Variants of an antibody Fv against AB1gp38

The target, AB1gp38: MTQSYSKDEMKEKFLSGMRCLVDYWSKQAGSDKDKLEGLSHSILCMIDGVSSAMPCAIDLVLRPHPDDKQYHIDNEEQWVEDGMCINDDVYLHEGFYK

The starting Fv, numbered sequentially along its heavy (H:) and light (L:) chains: VH: QVQLQESGPGLVKPSETLSLTCTVSGFSVSDQFWHWVRQAPGKGLEWLGVIRRDGSTTYNTPFTSRLTISVDTSKNQFSLKLSSVTAADTAVYYCARYEELYFDHWGQGTLVTVSS VL: EIVLTQSPDFQSVTPKEKVTITCRASQSVFLLLHWYQQKPDQSPKLLIKHTSGLQSGIPSRFSGSGSGTDFTLTINSLEAEDAATYYCQQIVSSPWTFGQGTKLEIK

A model of the two together, with the target as the first chain:
């Protein structure tokens, strides 16, 4: 019988993936900035589900404090809607170098 | 272990639609970016397009009016349709997986000849 | 669209010599450039990822360098099995484009 991944297993896959990417990019030639940008792009690939480090994509869902919306409305400022997913219609790695 | 296998007719008549299927094994077709790349005889590699996990597509500019890439999750396959073909569309067609910023898995390729 | 231009298109080379292939991008691709090797009747095979990262299983005589718009693949002491066509590829943005290819033949 197969079983689902536990939450702890998925946390470790994500963190291990991050550590592997840091190790990989630290060994590449290039300027520090170029390598940091390469690492950032690779992390976005991991979130977008195009890396074997994760068996699925990761949704980035915004969770503002529940009191923030009314506070910002009262100050005539923009606010963040709770529950908005910012990567369900695009892949973030494709936009990183624009 | 991921494997990709192209299938479809090896001969297509001019003005008709070229239709190919890539069967994916070892991985869920719904979880990745899937690409088609072709290579005309004696020529270089030409990227045709991609289908993303959400079903959205991006096609290389010369193909935007003729190319359709789609996914069949029940068969774990993705496919290519290229309409209104001419002899210029004769090529080896590869399906490929984008993994870790490069094409790490390619099908073996299938030659499609456009001839009357 | 980012255009990749390789040089030379073709080169006839002697075994054990050093071979250099260049790839020039029409705009910066930073370090996000890959090199592939393709032998006749085979699928492309990844050699180098991210400009200089040698892929596992690839002989150390292959190396890559460059950044931005100018990139080089080097084969240091060519072997007969290295006769193939070599392609660069950028992965900065869609459409993901390839260079036109450089064919190496052994004299």

The structures and outcomes described here are all computed predictions, and none has been tested at the bench.

1. Would you expect H:Asp31Arg to help this binder engage the target? Result: Yes, it is predicted to help. In CDR-H1, H:Asp31 only grazes the target's Gly49. The longer arginine rests against target Pro55 and hydrogen-bonds to its backbone, which suggests that reach and a hydrogen-bond donor are useful here. New hydrogen bonds also link H:Gln32 to the backbone of target Val50, and the backbone of H:Asp54 to target Tyr91. This variant becomes the parent, the design on which further changes are made and judged.

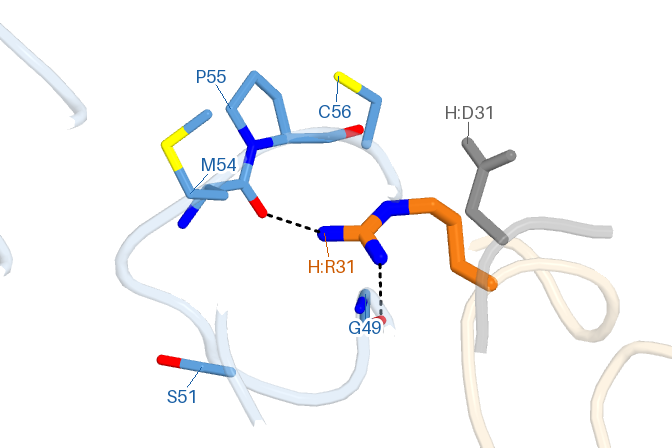
H:Asp31Arg, with the old side chain in gray, the new one in orange, and target residues including Gly49, Met54 and Pro55 in blue. Dashes in these pictures mark polar contacts in a single prediction; the text follows the consensus of the predictions, so the two can differ.

2. Does H:Glu100Asp compromise binding? Result: No, predicted binding is intact. This CDR-H3 glutamate lies against target Ser51 and hydrogen-bonds to it. Aspartate, with the same charge on a shorter arm, bonds to target Ser52 instead, while its backbone pairs with that of target Val50. Nearby, H:Tyr98 loses a hydrogen bond to target His93. The exchange appears roughly even, and the parent keeps its glutamate.

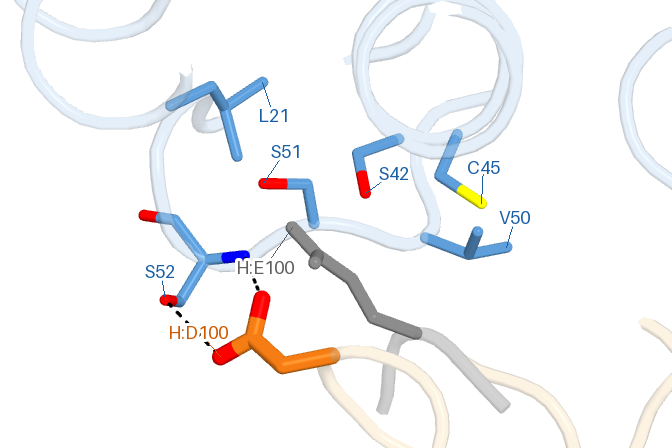
H:Glu100Asp beside target Val50, Ser51 and Ser52.

3. We need a binder at least as good as the parent, so does L:Gly53Tyr clear that bar? Result: Yes, it is predicted to match the parent. The CDR-L2 glycine uses its backbone to hydrogen-bond with target Gln28. Tyrosine instead lays its ring against target Tyr24 and Gln28, and neighboring L:Ser52 loses its bond to the backbone of target Ala29. There is room for a ring, but the added packing may only repay the lost bonds. The change is not kept.

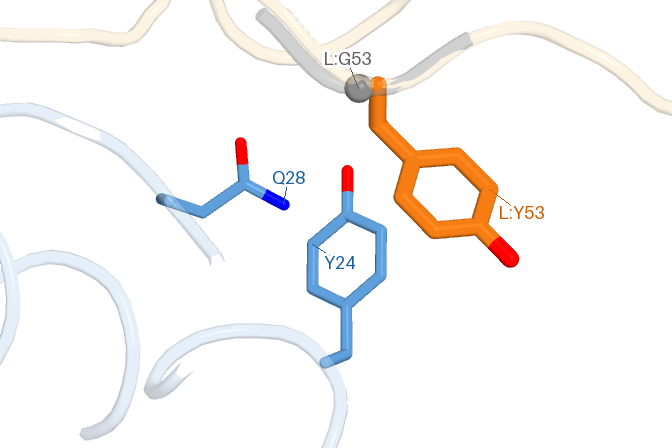
L:Gly53Tyr with target Tyr24 and Gln28.

4. Does H:Glu99Thr leave affinity intact? Result: Yes, the modelled affinity holds. H:Glu99, in CDR-H3, sits against target Ser51 and Ser52, bonding to both the side chain and backbone of the latter. The shorter threonine bonds to the backbone of target Val50 instead. H:Arg31 also lets go of target Pro55, and H:Gln32 loses its bond to target Val50, so the contacts alone do not explain the even outcome. The parent stays.

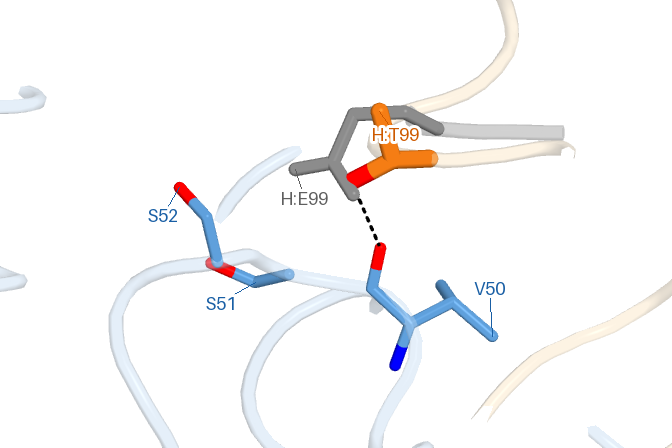
H:Glu99Thr next to target Val50, Ser51 and Ser52.

5. Would you expect H:Arg52Trp to help the binder engage? Result: No, it is predicted to hinder engagement severely. H:Arg52, in CDR-H2, lies against target Tyr91 and Glu94 and forms a salt bridge with the glutamate. Tryptophan is bulky, rigid and uncharged, so it cannot replace that pairing. The variant cannot be placed reliably on the target, which leaves the lost charge and altered shape as plausible causes only. Arginine stays.

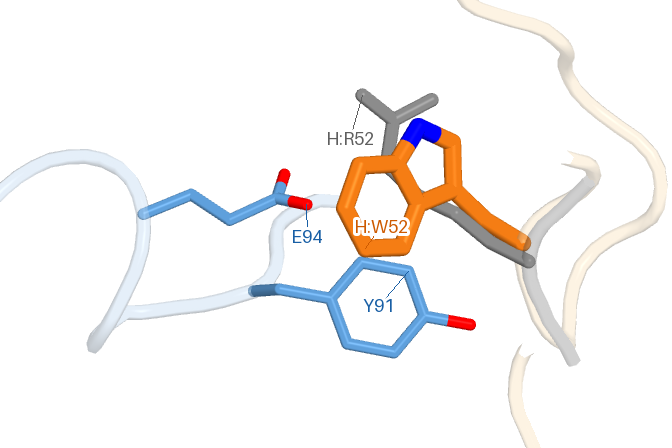
H:Arg52Trp laid onto the parent's pose, with target Tyr91 and Glu94.

6. Is binding compromised by H:Arg52Asn? Result: Yes, binding is predicted to suffer. Asparagine is polar, but it is neutral and much shorter than arginine, and again no dependable bound structure emerges. Since a small replacement also falls behind, excess bulk is unlikely to be the whole story. The common factor may be the missing salt bridge to target Glu94. The parent is unchanged.

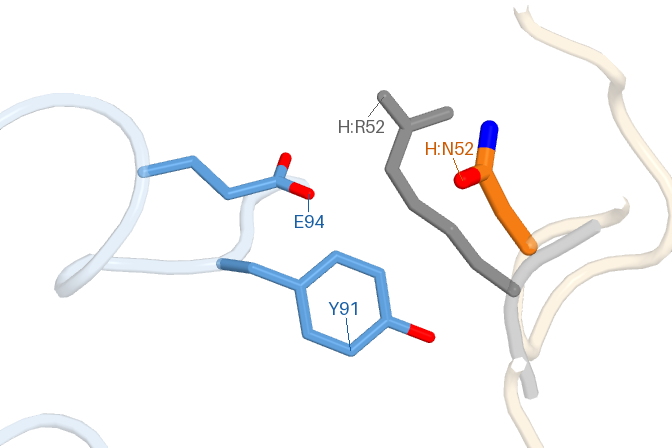
H:Arg52Asn superimposed on the parent's pose, beside target Tyr91 and Glu94.

7. Is the L:Leu31Ile variant at least as good as the parent? Result: No, it is predicted to fall short. This CDR-L1 leucine nestles against Asp34 and Lys35 on a target helix. Isoleucine is the same size and similarly hydrophobic but branches closer to the backbone, so shape may be what matters. The variant's placement is too uncertain to confirm that, and leucine is retained.

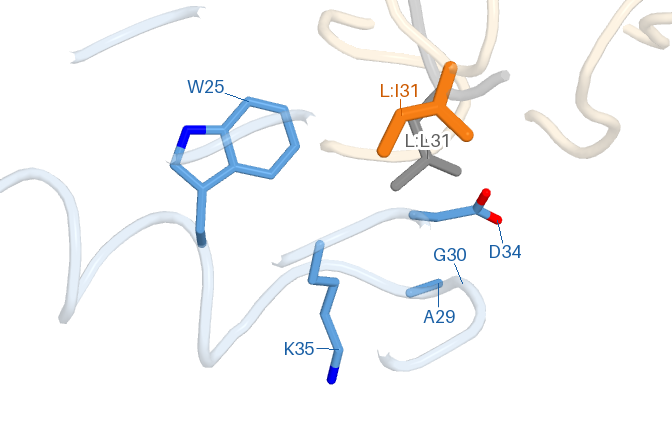
L:Leu31Ile near target Trp25, Asp34 and Lys35.

8. Does H:Arg52Lys preserve the binder's affinity? Result: No, predicted affinity drops. Lysine keeps the positive charge, yet it bonds to the backbone of target Asp89 in place of arginine's contacts with Tyr91 and Glu94. The binder shifts, with H:Arg53 gaining a salt bridge to target Asp59 and H:Arg31 leaving target Pro55. Charge alone seems insufficient, and arginine's reach and flat guanidinium group probably matter too. The change is dropped.

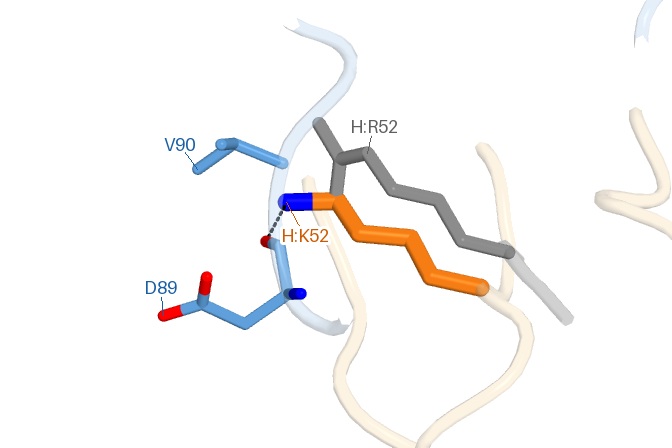
H:Arg52Lys with the parent laid onto the new pose, beside target Asp89 and Val90.

9. Would you expect L:Lys49Ile/L:Ser52Arg to improve engagement? Result: No, the pair is predicted to hinder it. The framework residue L:Lys49 leans on target Tyr24, which the shorter isoleucine scarcely reaches. In CDR-L2, arginine keeps serine's bond to the backbone of target Ala29 and adds packing there, but gives up the bond to target Gln28. H:Arg31 also loses hold of target Pro55. Either change could be responsible, and neither is kept.

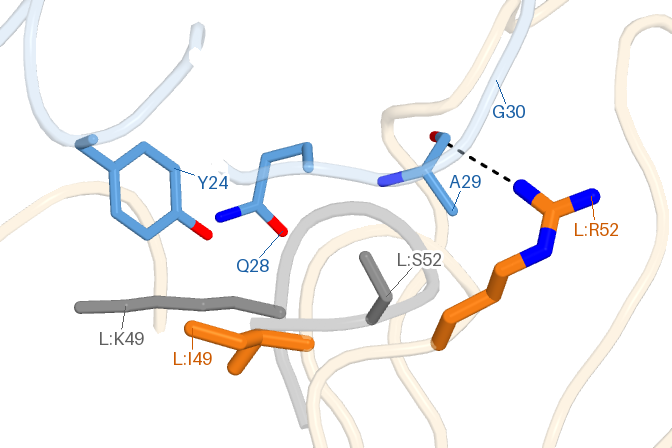
L:Lys49Ile/L:Ser52Arg with target Tyr24, Gln28 and Ala29.

10. Does H:Glu100Arg/L:Ser52Leu compromise binding? Result: Yes, predicted binding is much weaker. The heavy-chain change reverses a charge and lengthens the side chain beside target Ser51. The light-chain change removes the hydroxyl from a serine that bonds to target Gln28 and the Ala29 backbone. Both could be disruptive, but with no trustworthy bound structure and neither tried alone, the blame cannot be divided. The parent stands.

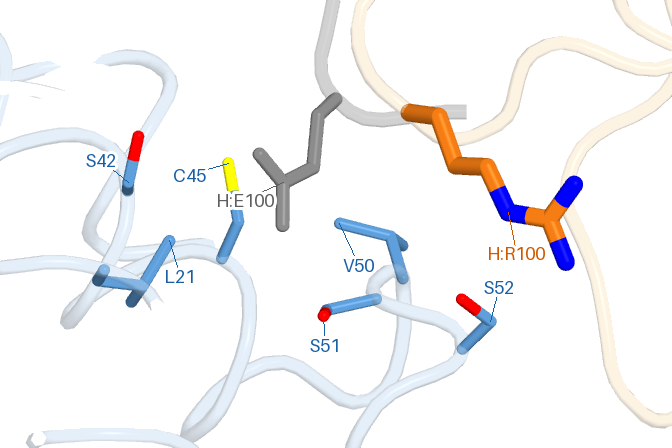
H:Glu100Arg laid onto the parent's pose, among target Ser42, Cys45, Val50 and Ser51.

11. Does H:Glu99Ser/L:Phe30Tyr measure up to the parent? Result: Yes, it is predicted to be about equal. Serine gives up the glutamate's contacts with target Ser51 and Ser52 and only brushes Val50. In CDR-L1, tyrosine rests on target Tyr97 as phenylalanine does. Together with the threonine variant, this suggests that the hydrogen bonds of H:Glu99 add little net benefit, perhaps because water can satisfy the same groups. Neither change is carried forward.

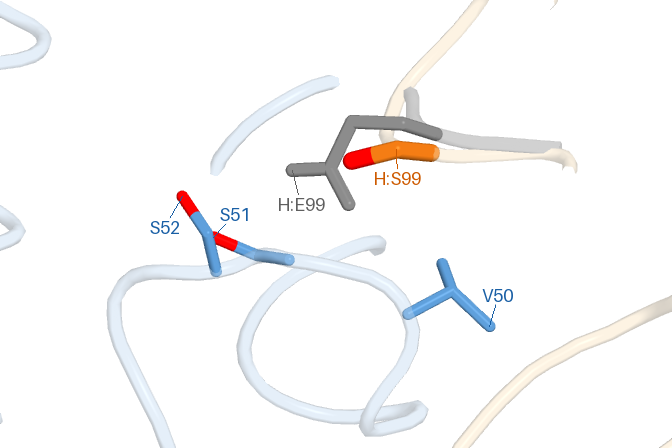
H:Glu99Ser alongside target Val50, Ser51 and Ser52.

12. Does H:Asp54Arg/H:Leu101Ser leave affinity where it is? Result: No, predicted affinity actually rises, by a large margin. In CDR-H2, H:Asp54 contacts target Tyr91. Arginine forms salt bridges with target Asp59 and Asp88, bringing positive charge to an acidic patch from a position that was itself negative. In CDR-H3, serine gives up most of leucine's contact with target His41. Elsewhere, H:Arg53 settles against target Ala57 and Tyr91. The charge match is an appealing explanation, although neither change is tried alone. Both pass into the new parent.

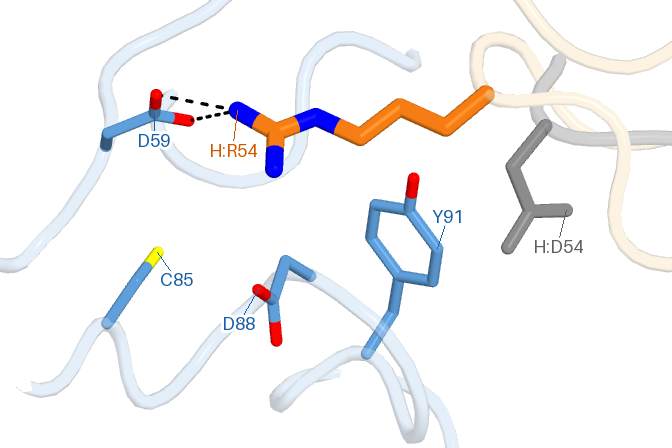
H:Asp54Arg with target Asp59, Asp88 and Tyr91.

13. Should L:Phe30Ser help the binder engage the target? Result: No, modelled engagement seems unaffected. Serine still touches target Tyr97 and adds a hydrogen bond to target Glu37, while L:Val92 gains contact with the same tyrosine. These gains may offset the missing ring, so an aromatic side chain looks optional here. The parent keeps phenylalanine.

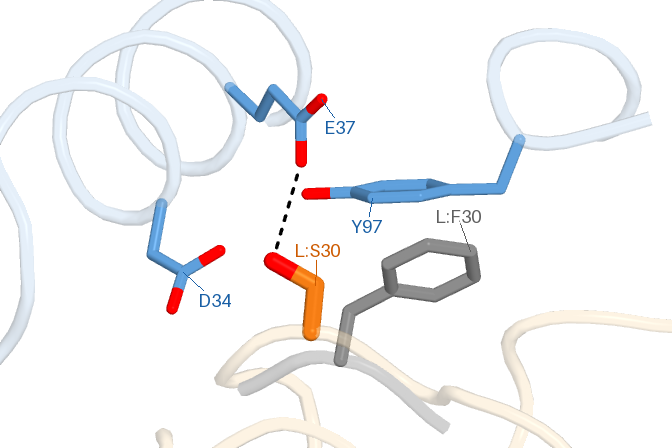
L:Phe30Ser near target Asp34, Glu37 and Tyr97.

14. Does H:Tyr98Glu compromise binding? Result: It doesn't; it is predicted to strengthen it. The CDR-H3 tyrosine touches target Val50 and His93 and hydrogen-bonds to the histidine, whereas glutamate keeps only the Val50 contact. Around it, H:Gln32 gains a bond to the backbone of target Ser51, and H:Arg53 meets target Gly49. H:Arg54 trades its salt bridge with target Asp59 for a bond to the backbone of target Val90. The benefit may therefore be indirect, arising from how neighboring loops settle. This variant becomes the parent.

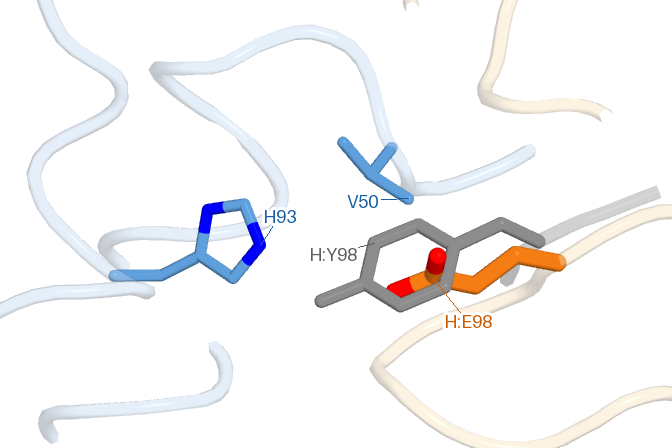
H:Tyr98Glu beside target Val50 and His93.

15. Does H:Arg52Gly clear the bar set by the parent? Result: No, its predicted binding falls short. Without a side chain, the position loses its salt bridge to target Glu94 and is left with only a glancing contact to Tyr91. H:Arg54 also loses its packing against target Asp88 and its bond to Val90. New contacts elsewhere, including a salt bridge from H:Arg53 to target Asp59, apparently do not compensate. H:Arg52 is retained.

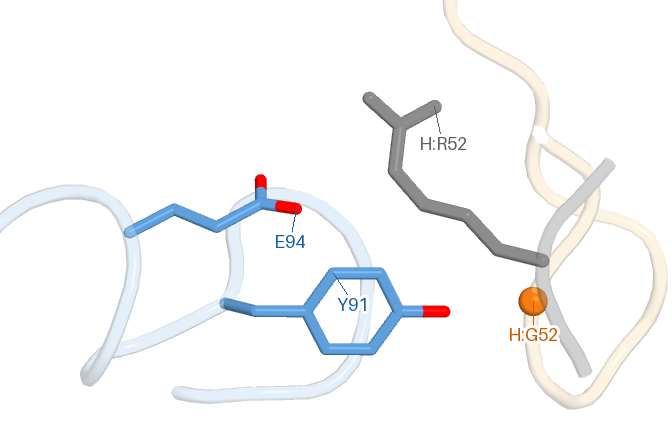
H:Arg52Gly with target Tyr91 and Glu94.

16. Is affinity intact after L:Phe30His? Result: Yes, computed affinity is about the same. Histidine's smaller, more polar ring takes over the contact with target Tyr97, and the other contacts are undisturbed. This fits the tolerance already seen with tyrosine and serine. The parent remains as it is.

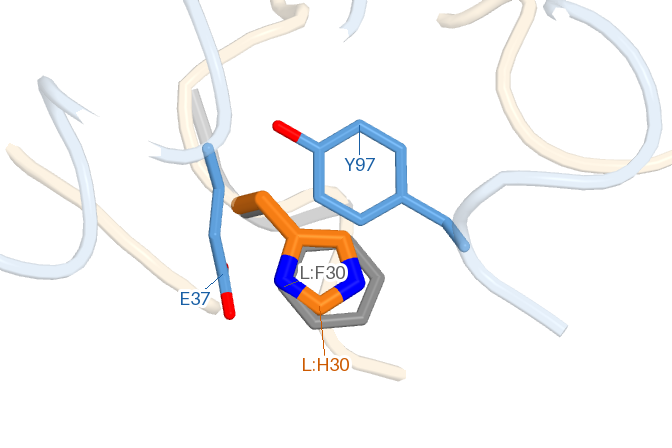
L:Phe30His next to target Glu37 and Tyr97.

17. Would you expect L:Ser52Lys/L:Gly53Glu to aid engagement? Result: No, the prediction is weaker engagement. In the parent, both positions hydrogen-bond to target Gln28. Lysine replaces its bond with packing against target Gln28 and Ala29, while glutamate bonds to Gln28 and touches Tyr24. Across the interface, H:Arg54 loses contacts with target Asp88 and Val90. Two larger side chains may alter how the Fv sits, but their separate effects are unknown. Neither is adopted.

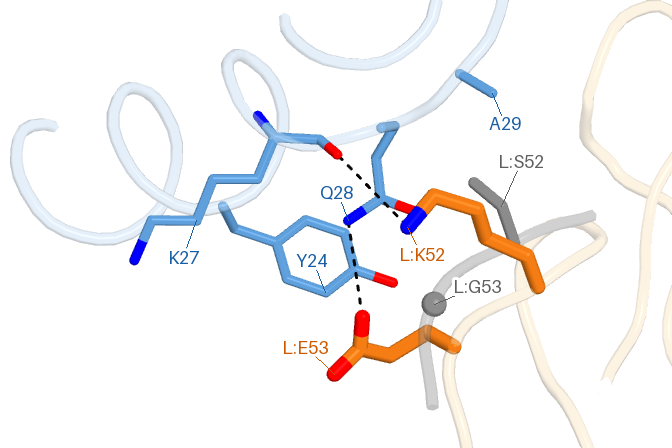
L:Ser52Lys/L:Gly53Glu with target Tyr24, Lys27, Gln28 and Ala29.

18. Does H:Arg53Leu compromise binding? Result: No, binding is expected to hold. This CDR-H2 arginine lies against target Gly49, Ala57 and Tyr91, and leucine preserves the Gly49 and Tyr91 contacts. H:Gln32 moves its hydrogen bond from the backbone of target Ser51 to that of Ser52. The position seems to contribute more through packing than through charge. With no clear gain, the parent keeps arginine.

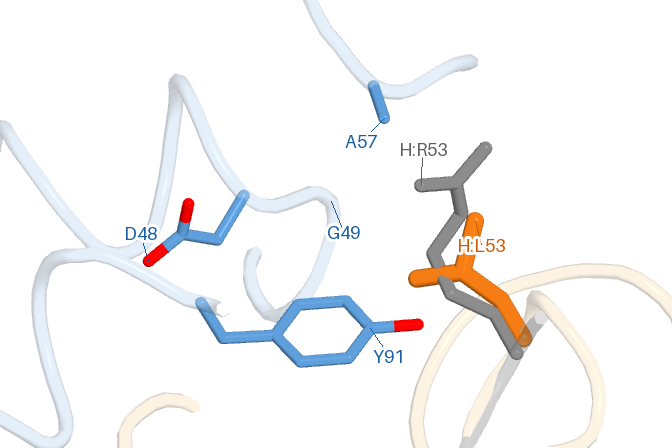
H:Arg53Leu among target Gly49, Ala57 and Tyr91.

The best design overall is variant 14, which carries H:Asp31Arg/H:Asp54Arg/H:Tyr98Glu/H:Leu101Ser with the light chain unchanged. Its interface is modelled with confidence, and it is predicted to bind far better than the starting Fv.

Its sequence: VH: QVQLQESGPGLVKPSETLSLTCTVSGFSVSRQFWHWVRQAPGKGLEWLGVIRRRGSTTYNTPFTSRLTISVDTSKNQFSLKLSSVTAADTAVYYCAREEESYFDHWGQGTLVTVSS VL: EIVLTQSPDFQSVTPKEKVTITCRASQSVFLLLHWYQQKPDQSPKLLIKHTSGLQSGIPSRFSGSGSGTDFTLTINSLEAEDAATYYCQQIVSSPWTFGQGTKLEIK

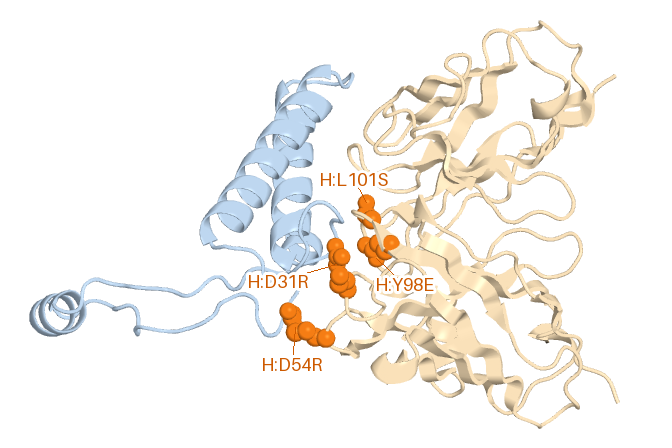
The whole final complex, with the target in pale blue, the binder in pale orange, and the side chains that differ from the start as orange spheres.

So what does AB1gp38 want from a binder? The predictions favor arginines in CDR-H2, facing target Tyr91 and the acidic residues around it. The clearest case is H:Arg52, which pairs with target Glu94 and outperforms tryptophan, asparagine, glycine and even lysine. H:Arg54 bonds to the target backbone at Asn87, Asp88 and Val90, though its benefit is seen only together with the small H:Ser101. Along the target loop from Gly49 to Pro55, the favored design has a long hydrogen-bond donor at H:31 and glutamate in preference to tyrosine at H:98, with H:Gln32, H:Phe33 and H:Glu100 also gathered around Val50. In the light chain, the predictions favor leucine over isoleucine at L:31, against target Asp34 and Lys35.

There is more freedom at L:30, H:53 and H:99, where the replacements tried leave predicted binding about level, as do aspartate at H:100 and tyrosine at L:53. The predictions argue most strongly against replacing H:Arg52. They also suggest avoiding arginine at H:100, isoleucine at L:49, glutamate at L:53 and larger side chains in place of L:Ser52, which bonds to target Gln28, although each of those warnings rests on paired changes.